# Reading a nanobody's interface with thiopurine S-methyltransferase

The starting design is a nanobody whose three CDR loops rest across a strand and its neighbouring loops and helices on a Verrucomicrobiota thiopurine S-methyltransferase. All structures and outcomes here are computed predictions, and real binding may differ.

Target: MQINKERDWESFYQANELSWDYGEASPGLVDFLSSSRNEIPLGRALVPGCGRGHDARALAEAGWNVLGMDIAPSSIPMAKQLATENGLEIDFQLGDFLSEKPTIQFDLIFEHTLFCAINPNKREDYIQATKNWLKPRGQYLAVNYIITEDDGEPPFSTSAEELDIKFRPFFNLVNRWVPRSFENRQDKELMNLWSLN

Starting design: ELQLVESGGGLVQAGGSLTVSCAASGRYFRYYTMGWSRQAPGKERELVAGISFLGRTNYADTVKGRFTISRDNAKNTLYLQMNSLKPEDTAMYYCAAGYGLKGNGGYRYWGQGTQVTVSG

Structure prediction before any mutation:
């Protein structure tokens, strides 16, 4: 069941059932961007699974040149509208992060609960996609949702140990910490900063 | 989801030294920012010292140079070494865990406290 089930993310937008969307950027990302000790040289940032663009906007406000990408067609005009309403210029594109062939590479990839939304049998494909979209020595910053059990539906279970097994062959772990989170996710997230080898 | 238990409080003479400890249970202790707060009778709780997950420390002005916060991630333990103690340091001392990147706030989990009493 869990291996063969693909969630239809667009149907949730059509039904206006966006339980993952809290109307704000990840609190962990906001804290990271405001910290002088975690500065990454500014450049181009990719936000795969960008949804309505809350995290993409936070990155743009911090000075990143941002591309938001999402597989759900309805998310793109919503993200564009919210960016315009906030006076921000952000490129948003419909696309499948796992399967799309990169035409450019990025200095930073930021994801917020995307890994946990990917079918576990595609996690190696996710690692490969992350490598393909990054410039040499590019960085991957994730707010990973860490739960021990799932019901065969997103969000899927994972652990720091699994992340290490999958990422360490290709990435160096720069930092890992428990971030501030939305109330119902507090203590169920780890932020991970990885540098591509 | 850390649970925190303090120990090591007691009675000490002014000018003396004391170390309090905090044992943590739960997942991922090493990735939390930790701190010590204190509350004297009739006063508000105040942050005394913090230590981030990177080991960066922060201290209240009233204790700088006298107190040292440290952590042992292998033992899931937080420490506060208190030197040159003064009667005004008398308080219930609470261990705290939270999310501040700089060790200066945002604490969510608290222990029950350990009493430090400085005589003289």
């Amino acid at each position: 069941m869990q291996i063969n089930k693909e969630r239809d993310w667009e149907s949730f937008y059509q039904a206006n059932e966006l339980s993952w969307d809290y109307g704000e950027a990840s609190p962990g990302l906001v804290d990271f961007l405001s910290s002088s000790r975690n500065e990454i040289p500014l450049g181009r940032a990719l936000v795969p699974g960008c949804g309505r663009g809350h995290d993409a906007r936070a990155l743009a406000e911090a000075g990143w040149n941002v591309l938001g990408m999402d597989i759900a067609p309805s998310s793109i005009p919503m993200a564009k509208q919210l960016a315009t309403e906030n006076g921000l210029e952000i490129d948003f594109q419909l696309g499948d992060f796992l399967s799309e062939k990169p035409t450019i590479q990025f200095d930073l990839i930021f994801e917020h609960t995307l890994f946990c939304a990917i079918n576990p049998n595609k996690r190696e494909d996710y690692i490969q996609a992350t490598k393909n979209w990054l410039k040499p020595r590019g960085q991957y910053l994730a707010v990973n949702y860490i739960i021990t059990e799932d019901d065969g539906e997103p969000p899927f279970s994972t652990s720091a140990e699994e992340l290490d097994i999958k990422f360490r062959p290709f990435f160096n772990l720069v930092n890992r910490w428990v971030p501030r989170s939305f109330e119902n996710r507090q203590d169920k997230e780890l932020m991970n900063l990885w540098s591509l080898n | 989801e850390l649970q925190l238990v303090e120990s090591g409080g007691g009675l000490v003479q002014a000018g003396g030294s004391l170390t309090v400890s905090c044992a943590a249970s739960g997942r991922y202790f090493r990735y939390y920012t930790m701190g010590w707060s204190r509350q004297a009778p009739g006063k508000e709780r105040e942050l005394v010292a913090g230590i981030s997950f990177l080991g960066r420390t922060n201290y209240a002005d009233t204790v700088k140079g006298r107190f040292t916060i440290s952590r042992d991630n292998a033992k899931n333990t937080l420490y506060l070494q208190m030197n040159s103690l003064k009667p005004e340091d008398t308080a219930m001392y609470y261990c705290a865990a939270g999310y501040g990147l700089k060790g200066n706030g945002g604490y969510r989990y608290w222990g029950q406290g350990t009493q430090v009493t400085v005589s003289g």

Numbering is sequential along each chain. In CDR1, Y31 lies against target R176, W177 and L190, and its backbone hydrogen-bonds to that of target V178. F53 in CDR2 meets target W177, while CDR3 reaches from target D31 to D187. Each step mutates the baseline, the best design so far.

## The loops around target W177

Step 1. Binder R56 has no steady contact, K102 grazes target S35, and Y99 covers target V178 to R180 while hydrogen-bonding to Q186 and D187. Would R56→K, Y99→V and K102→H improve the binder?

Result: Probably, yes, and this becomes the baseline. V99 loses those hydrogen bonds, H102 meets target R37, and K56 sits near that like charge. The pose shifts, adding hydrogen bonds from binder G100 and N104 to the backbones of target V178 and D31. The smaller valine may let CDR3 settle closer, though no mutation is isolated.

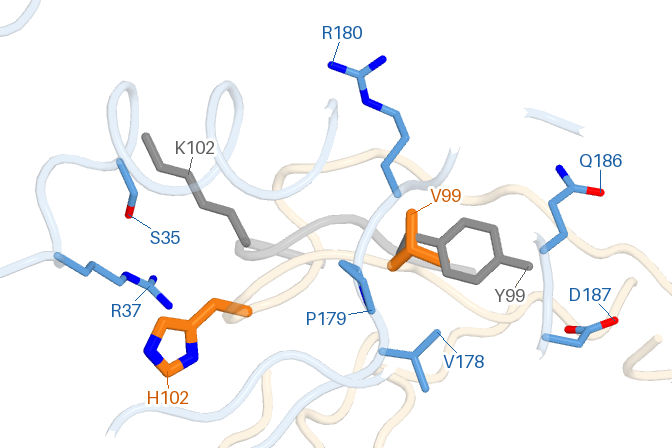
Y99→V and K102→H near target R37 and V178 to R180, with old side chains gray, new ones orange and target residues blue. Here and below, any dashes link polar atoms that lie close in one sampled model; the text counts only contacts that most of the models share.

Step 2. Binder Y31 lies along the strand, F53 now touches target R176, and R108 brushes target R180. Do Y31→F, F53→Y and R108→N hurt binding?

Result: Yes, predicted binding suffers badly. No reliable pose emerges, so contacts cannot explain the loss.

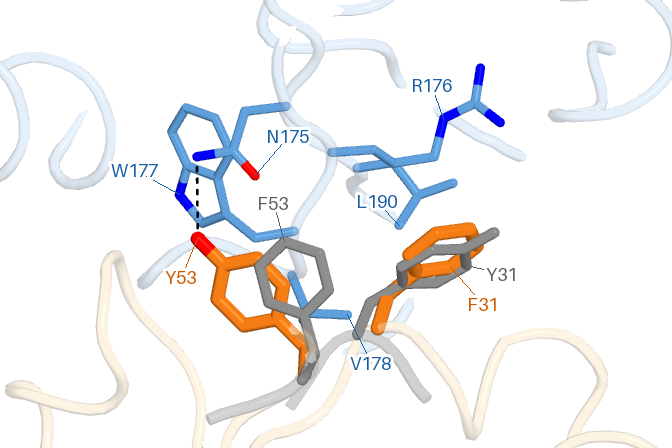
Y31→F and F53→Y beside target N175 to V178.

Step 3. Binder Y31 and F53 both touch target R176. What do Y31→V and F53→Q do to affinity?

Result: They lower predicted affinity sharply. The placement is uncertain, but losing two rings plausibly leaves less surface against the strand.

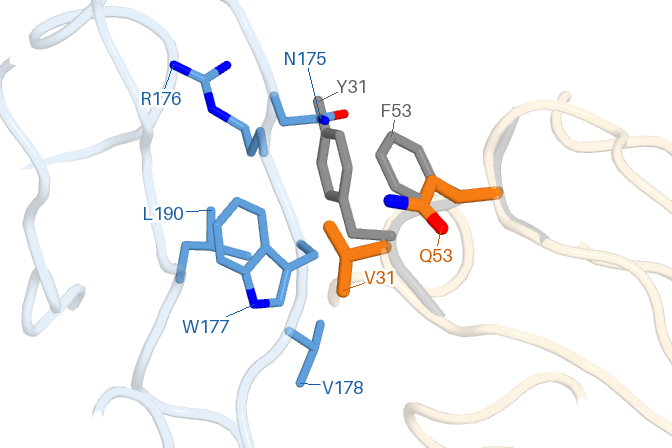
Y31→V and F53→Q, overlaid on the baseline pose, near target R176 and W177.

Step 4. Binder Y28 touches target L190, and L101 touches target F32 and W177. Would Y28→M and L101→I make a better binder?

Result: Probably not; it looks unchanged, and the baseline stays. I101 keeps both aromatic partners, as suits another hydrophobic side chain, while M28 only skims the target.

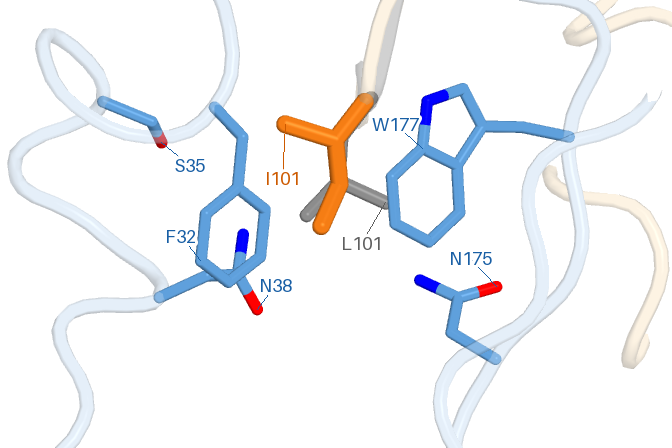
L101→I beside target F32 and W177.

Step 5. Binder L101 sits against target F32 and W177, with H102 against target R37. Before we order L101→W and H102→Y, do they hurt binding?

Result: No, they are predicted to help, and both join the baseline. W101 keeps those partners and adds target S35, R37 and N175. Y102 stays on target R37, and binder F53 regains target W177. The broad indole probably fills this space better, though the tyrosine may contribute.

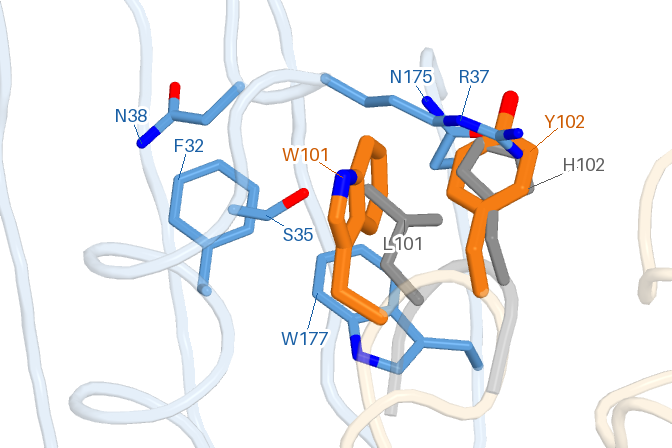
L101→W and H102→Y among target F32, S35, R37, N175 and W177.

Step 6. Binder W101 spans that patch, and G105 grazes target D31 and R180. What do W101→Y and G105→D do to affinity?

Result: Computed affinity falls steeply. Y101 hydrogen-bonds to target N175 but loses S35 and R37. D105 forms a salt bridge with target R180 yet sits near negatively charged target D31, which binder N104 releases. Lost packing and repulsion may outweigh the new bonds.

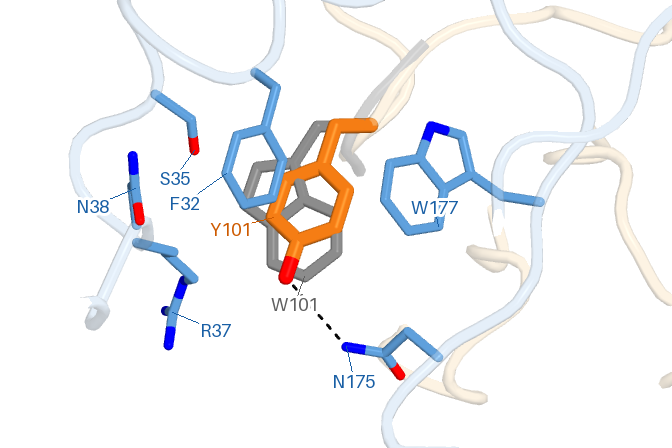
W101→Y among target F32, S35, R37, N175 and W177.

## The backbone of target V178 and its surroundings

Step 7. Binder Y31 and G100 both form backbone hydrogen bonds with target V178. Would Y31→F and G100→D improve the design?

Result: Probably not; it looks far worse, with no dependable pose. Aspartate may crowd a close approach that glycine allows.

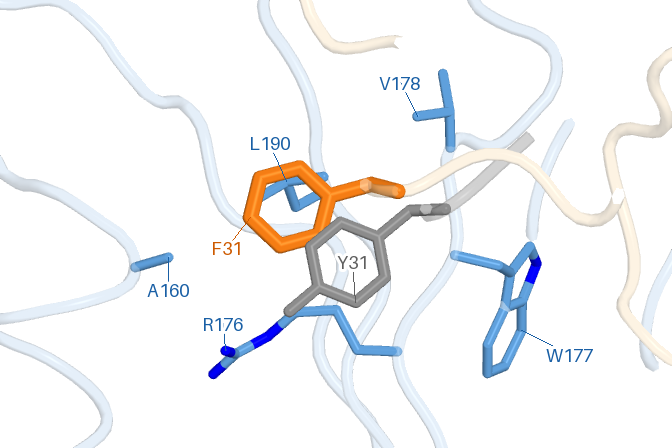
Y31→F near target R176, W177, V178 and L190.

Step 8. Binder Y28 rests on target L190, G105 skims target D31 and R180, and R108 brushes target Q186. Do Y28→M, G105→Y and R108→Q hurt binding?

Result: Yes, modelled binding suffers greatly, and the pose is unresolved. Since M28 appears tolerated in step 4, suspicion falls on the bulk at 105 or the lost charge at 108.

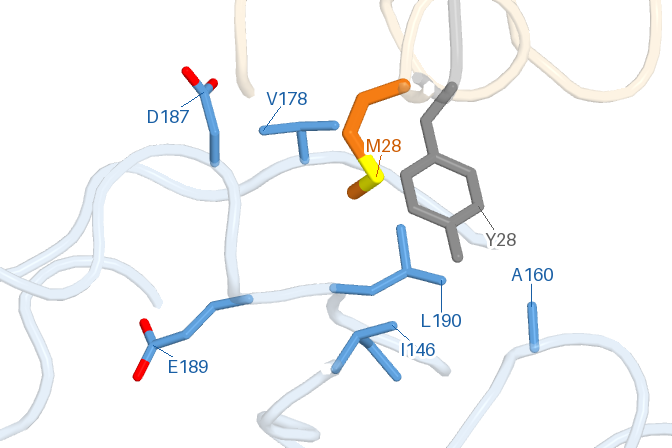
Y28→M near target V178, D187 and L190.

Step 9. Consider again binder Y31 and G100, holding target V178. What do Y31→N and G100→S do to affinity?

Result: They are expected to lower it greatly. No clear pose remains. Asparagine may offer too little packing, or even serine may be too large at 100.

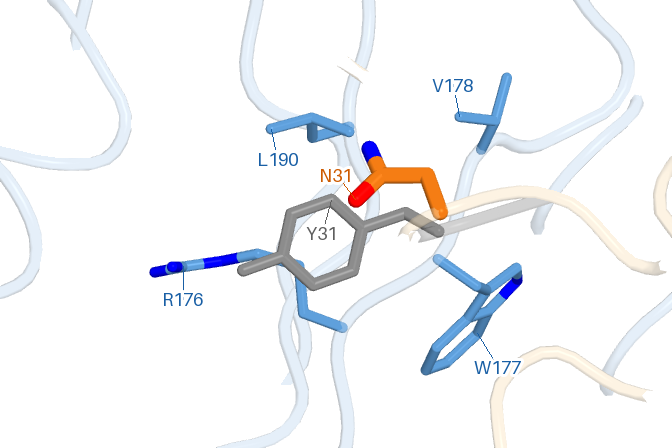
Y31→N, overlaid on the baseline pose, beside target R176 to V178.

Step 10. Binder Y28 and Y31 share target L190, while Y31 and W101 share target W177. Would Y28→N, Y31→I and W101→F help?

Result: Probably not; the design looks much worse and cannot be placed reliably. All three side chains shrink, which may weaken both loops' packing at once.

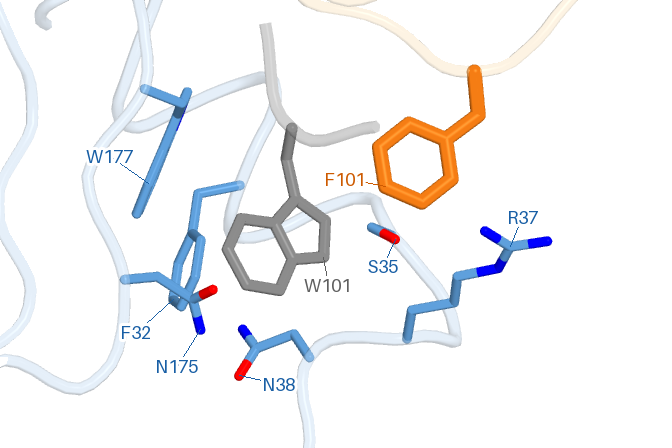
W101→F, overlaid on the baseline pose, near target F32 and W177.

Step 11. Binder F53 touches target N175 and W177, and G100 bonds to target V178. Do F53→Y and G100→V harm binding?

Result: Yes, predicted binding is far weaker, without a trustworthy pose. Branched valine may obstruct the backbone pairing, although Y53 is also present in step 2's loss.

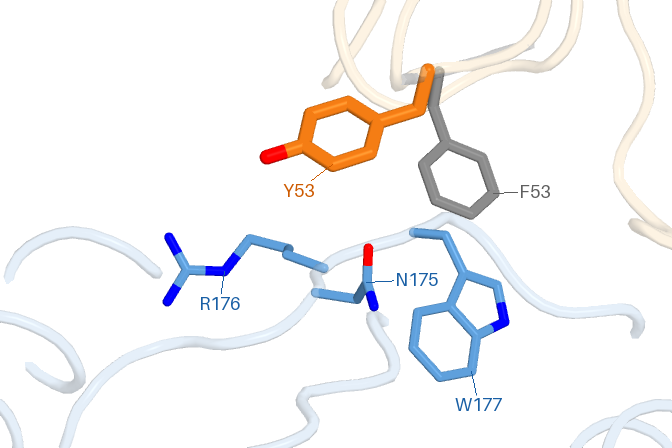
F53→Y, overlaid on the baseline pose, beside target N175 to W177.

Step 12. Binder Y28 meets target L190, and V99 covers target V178, P179 and R180. What do Y28→N and V99→A do to affinity?

Result: They lower computed affinity substantially. N28 loses target L190 and A99 loses target V178. The pose shifts, and binder Y31 and F53 both leave target W177. These shorter side chains probably cannot keep the loops seated.

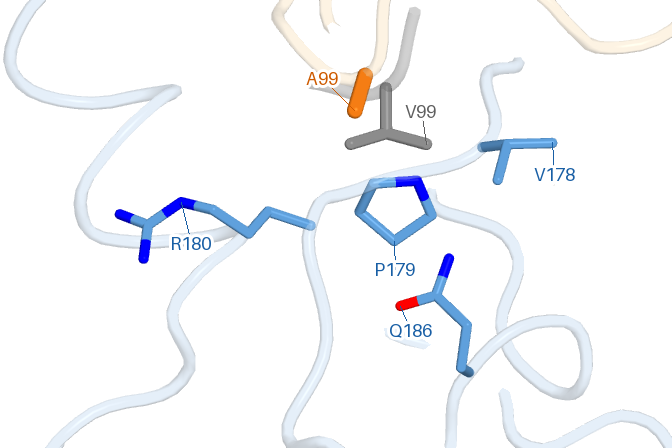
V99→A beside target V178, P179 and R180.

## The strand and its flanks

Step 13. Binder Y28 and Y31 lean on target L190, while L54 brushes target N175. Would Y28→R, Y31→I and L54→K make a better binder?

Result: Probably not; it looks far worse. The pose is uncertain, but a charged residue and a shorter one may cover the target's leucine poorly.

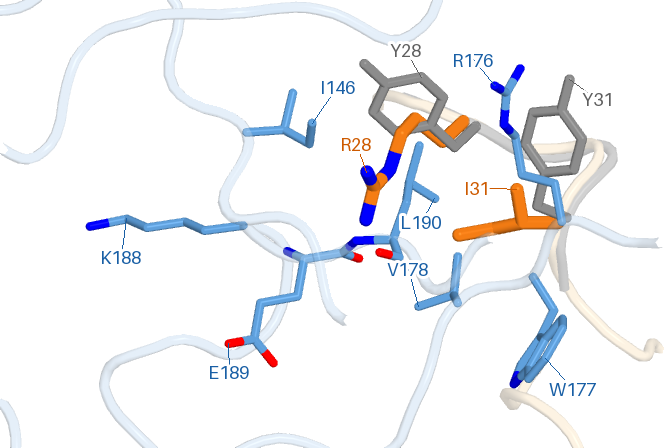
Y28→R and Y31→I, overlaid on the baseline pose, near target W177 and L190.

Step 14. Binder R27 grazes target I146, T148 and D187, Y102 lies on target R37, and G105 skims target D31 and R180. Do R27→N, Y102→L and G105→L hurt binding?

Result: Yes, expected binding drops severely, with no settled pose. Leucine may replace a flat ring poorly against arginine, or restrict the loop at 105.

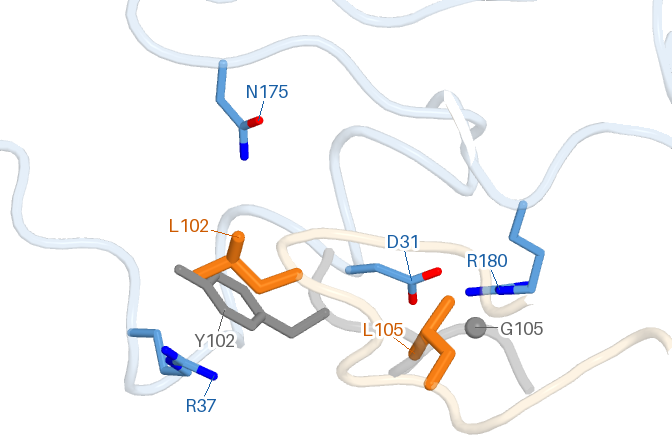
G105→L and Y102→L near target D31, R37 and R180.

Step 15. Binder Y31 holds the strand, Y102 meets target R37, and G105 lies near target R180. What do Y31→F, Y102→E and G105→R do to affinity?

Result: They lower modelled affinity sharply. Glutamate could in principle pair with target R37, but no credible pose supports that or explains the loss.

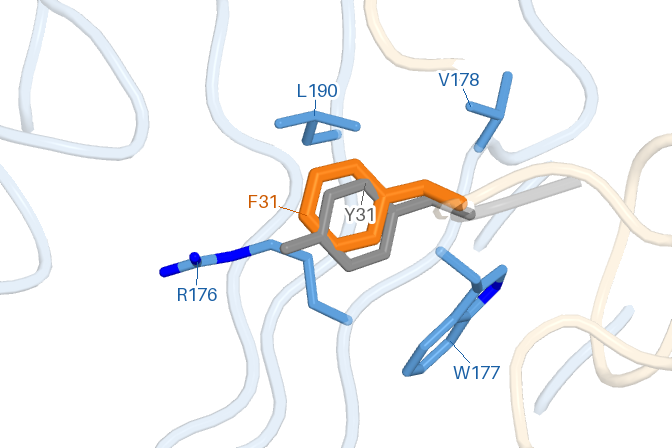
Y31→F beside target R176 to V178 and L190.

Step 16. Binder Y31 covers target W177, N104 bonds to target D31's backbone, and R108 grazes target Q186. Would Y31→I, N104→E and R108→P improve things?

Result: Probably not; the design looks much worse, its placement unclear. Besides the lost ring, glutamate may repel target D31, and proline may distort CDR3.

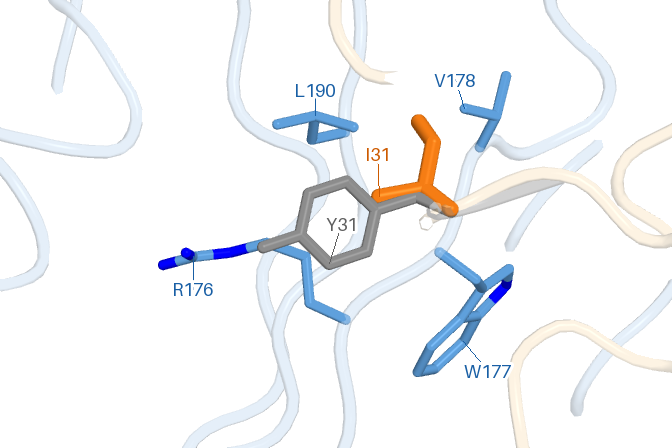
Y31→I, overlaid on the baseline pose, near target W177 and L190.

Step 17. Binder Y31 contacts target R176, W177 and L190, and G105 brushes target D31 and R180. Do Y31→K and G105→N hurt binding?

Result: Yes, predicted binding suffers heavily, and no convincing pose appears. Lysine may be ill suited beside the target's arginine and hydrophobic residues, or position 105 may need glycine's flexibility.

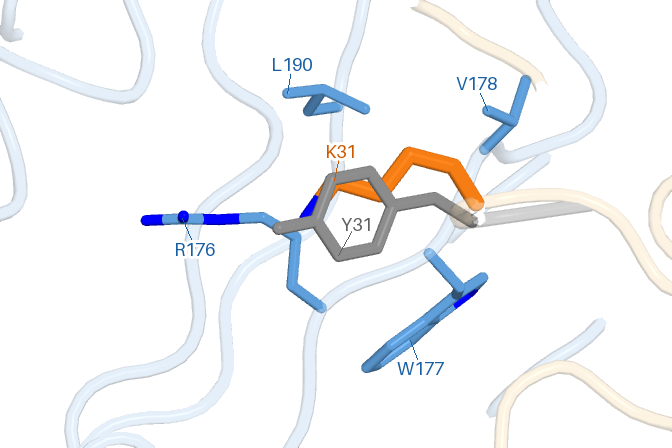
Y31→K, overlaid on the baseline pose, near target R176, W177 and L190.

## The whole interface

The best design carries R56→K, Y99→V, L101→W and K102→Y, from steps 1 and 5. It is predicted to be far better than the start, with moderate confidence in its interface.

Final design: ELQLVESGGGLVQAGGSLTVSCAASGRYFRYYTMGWSRQAPGKERELVAGISFLGKTNYADTVKGRFTISRDNAKNTLYLQMNSLKPEDTAMYYCAAGVGWYGNGGYRYWGQGTQVTVSG

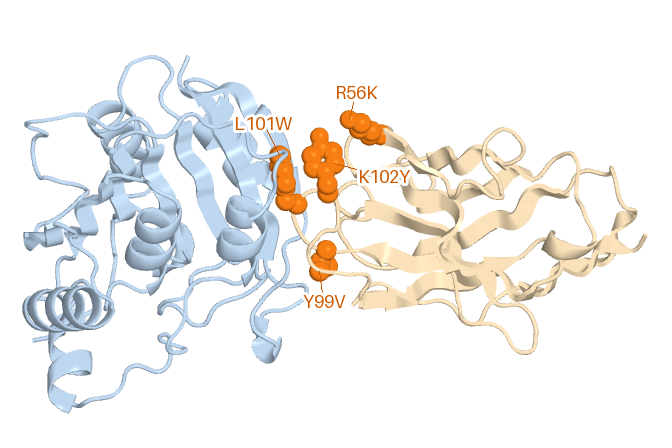
The final complex, with the target pale blue, the binder pale orange and side chains changed from the start as orange spheres.

So what does this target want? The predictions favor backbone pairing with target V178 through binder Y31 and G100, surrounded by broad packing. That means valine at 99 against target V178 to R180, tryptophan at 101 against target F32 and W177, and a ring at 102 on target R37. Binder Y28, F53 and N104 support the edges, although methionine appears tolerable at 28.

The predictions disfavor variants that replace binder Y31, even with phenylalanine, add side chains at G100 or G105, or shrink V99 or W101. Those mutations always come with others, so each warning remains an inference.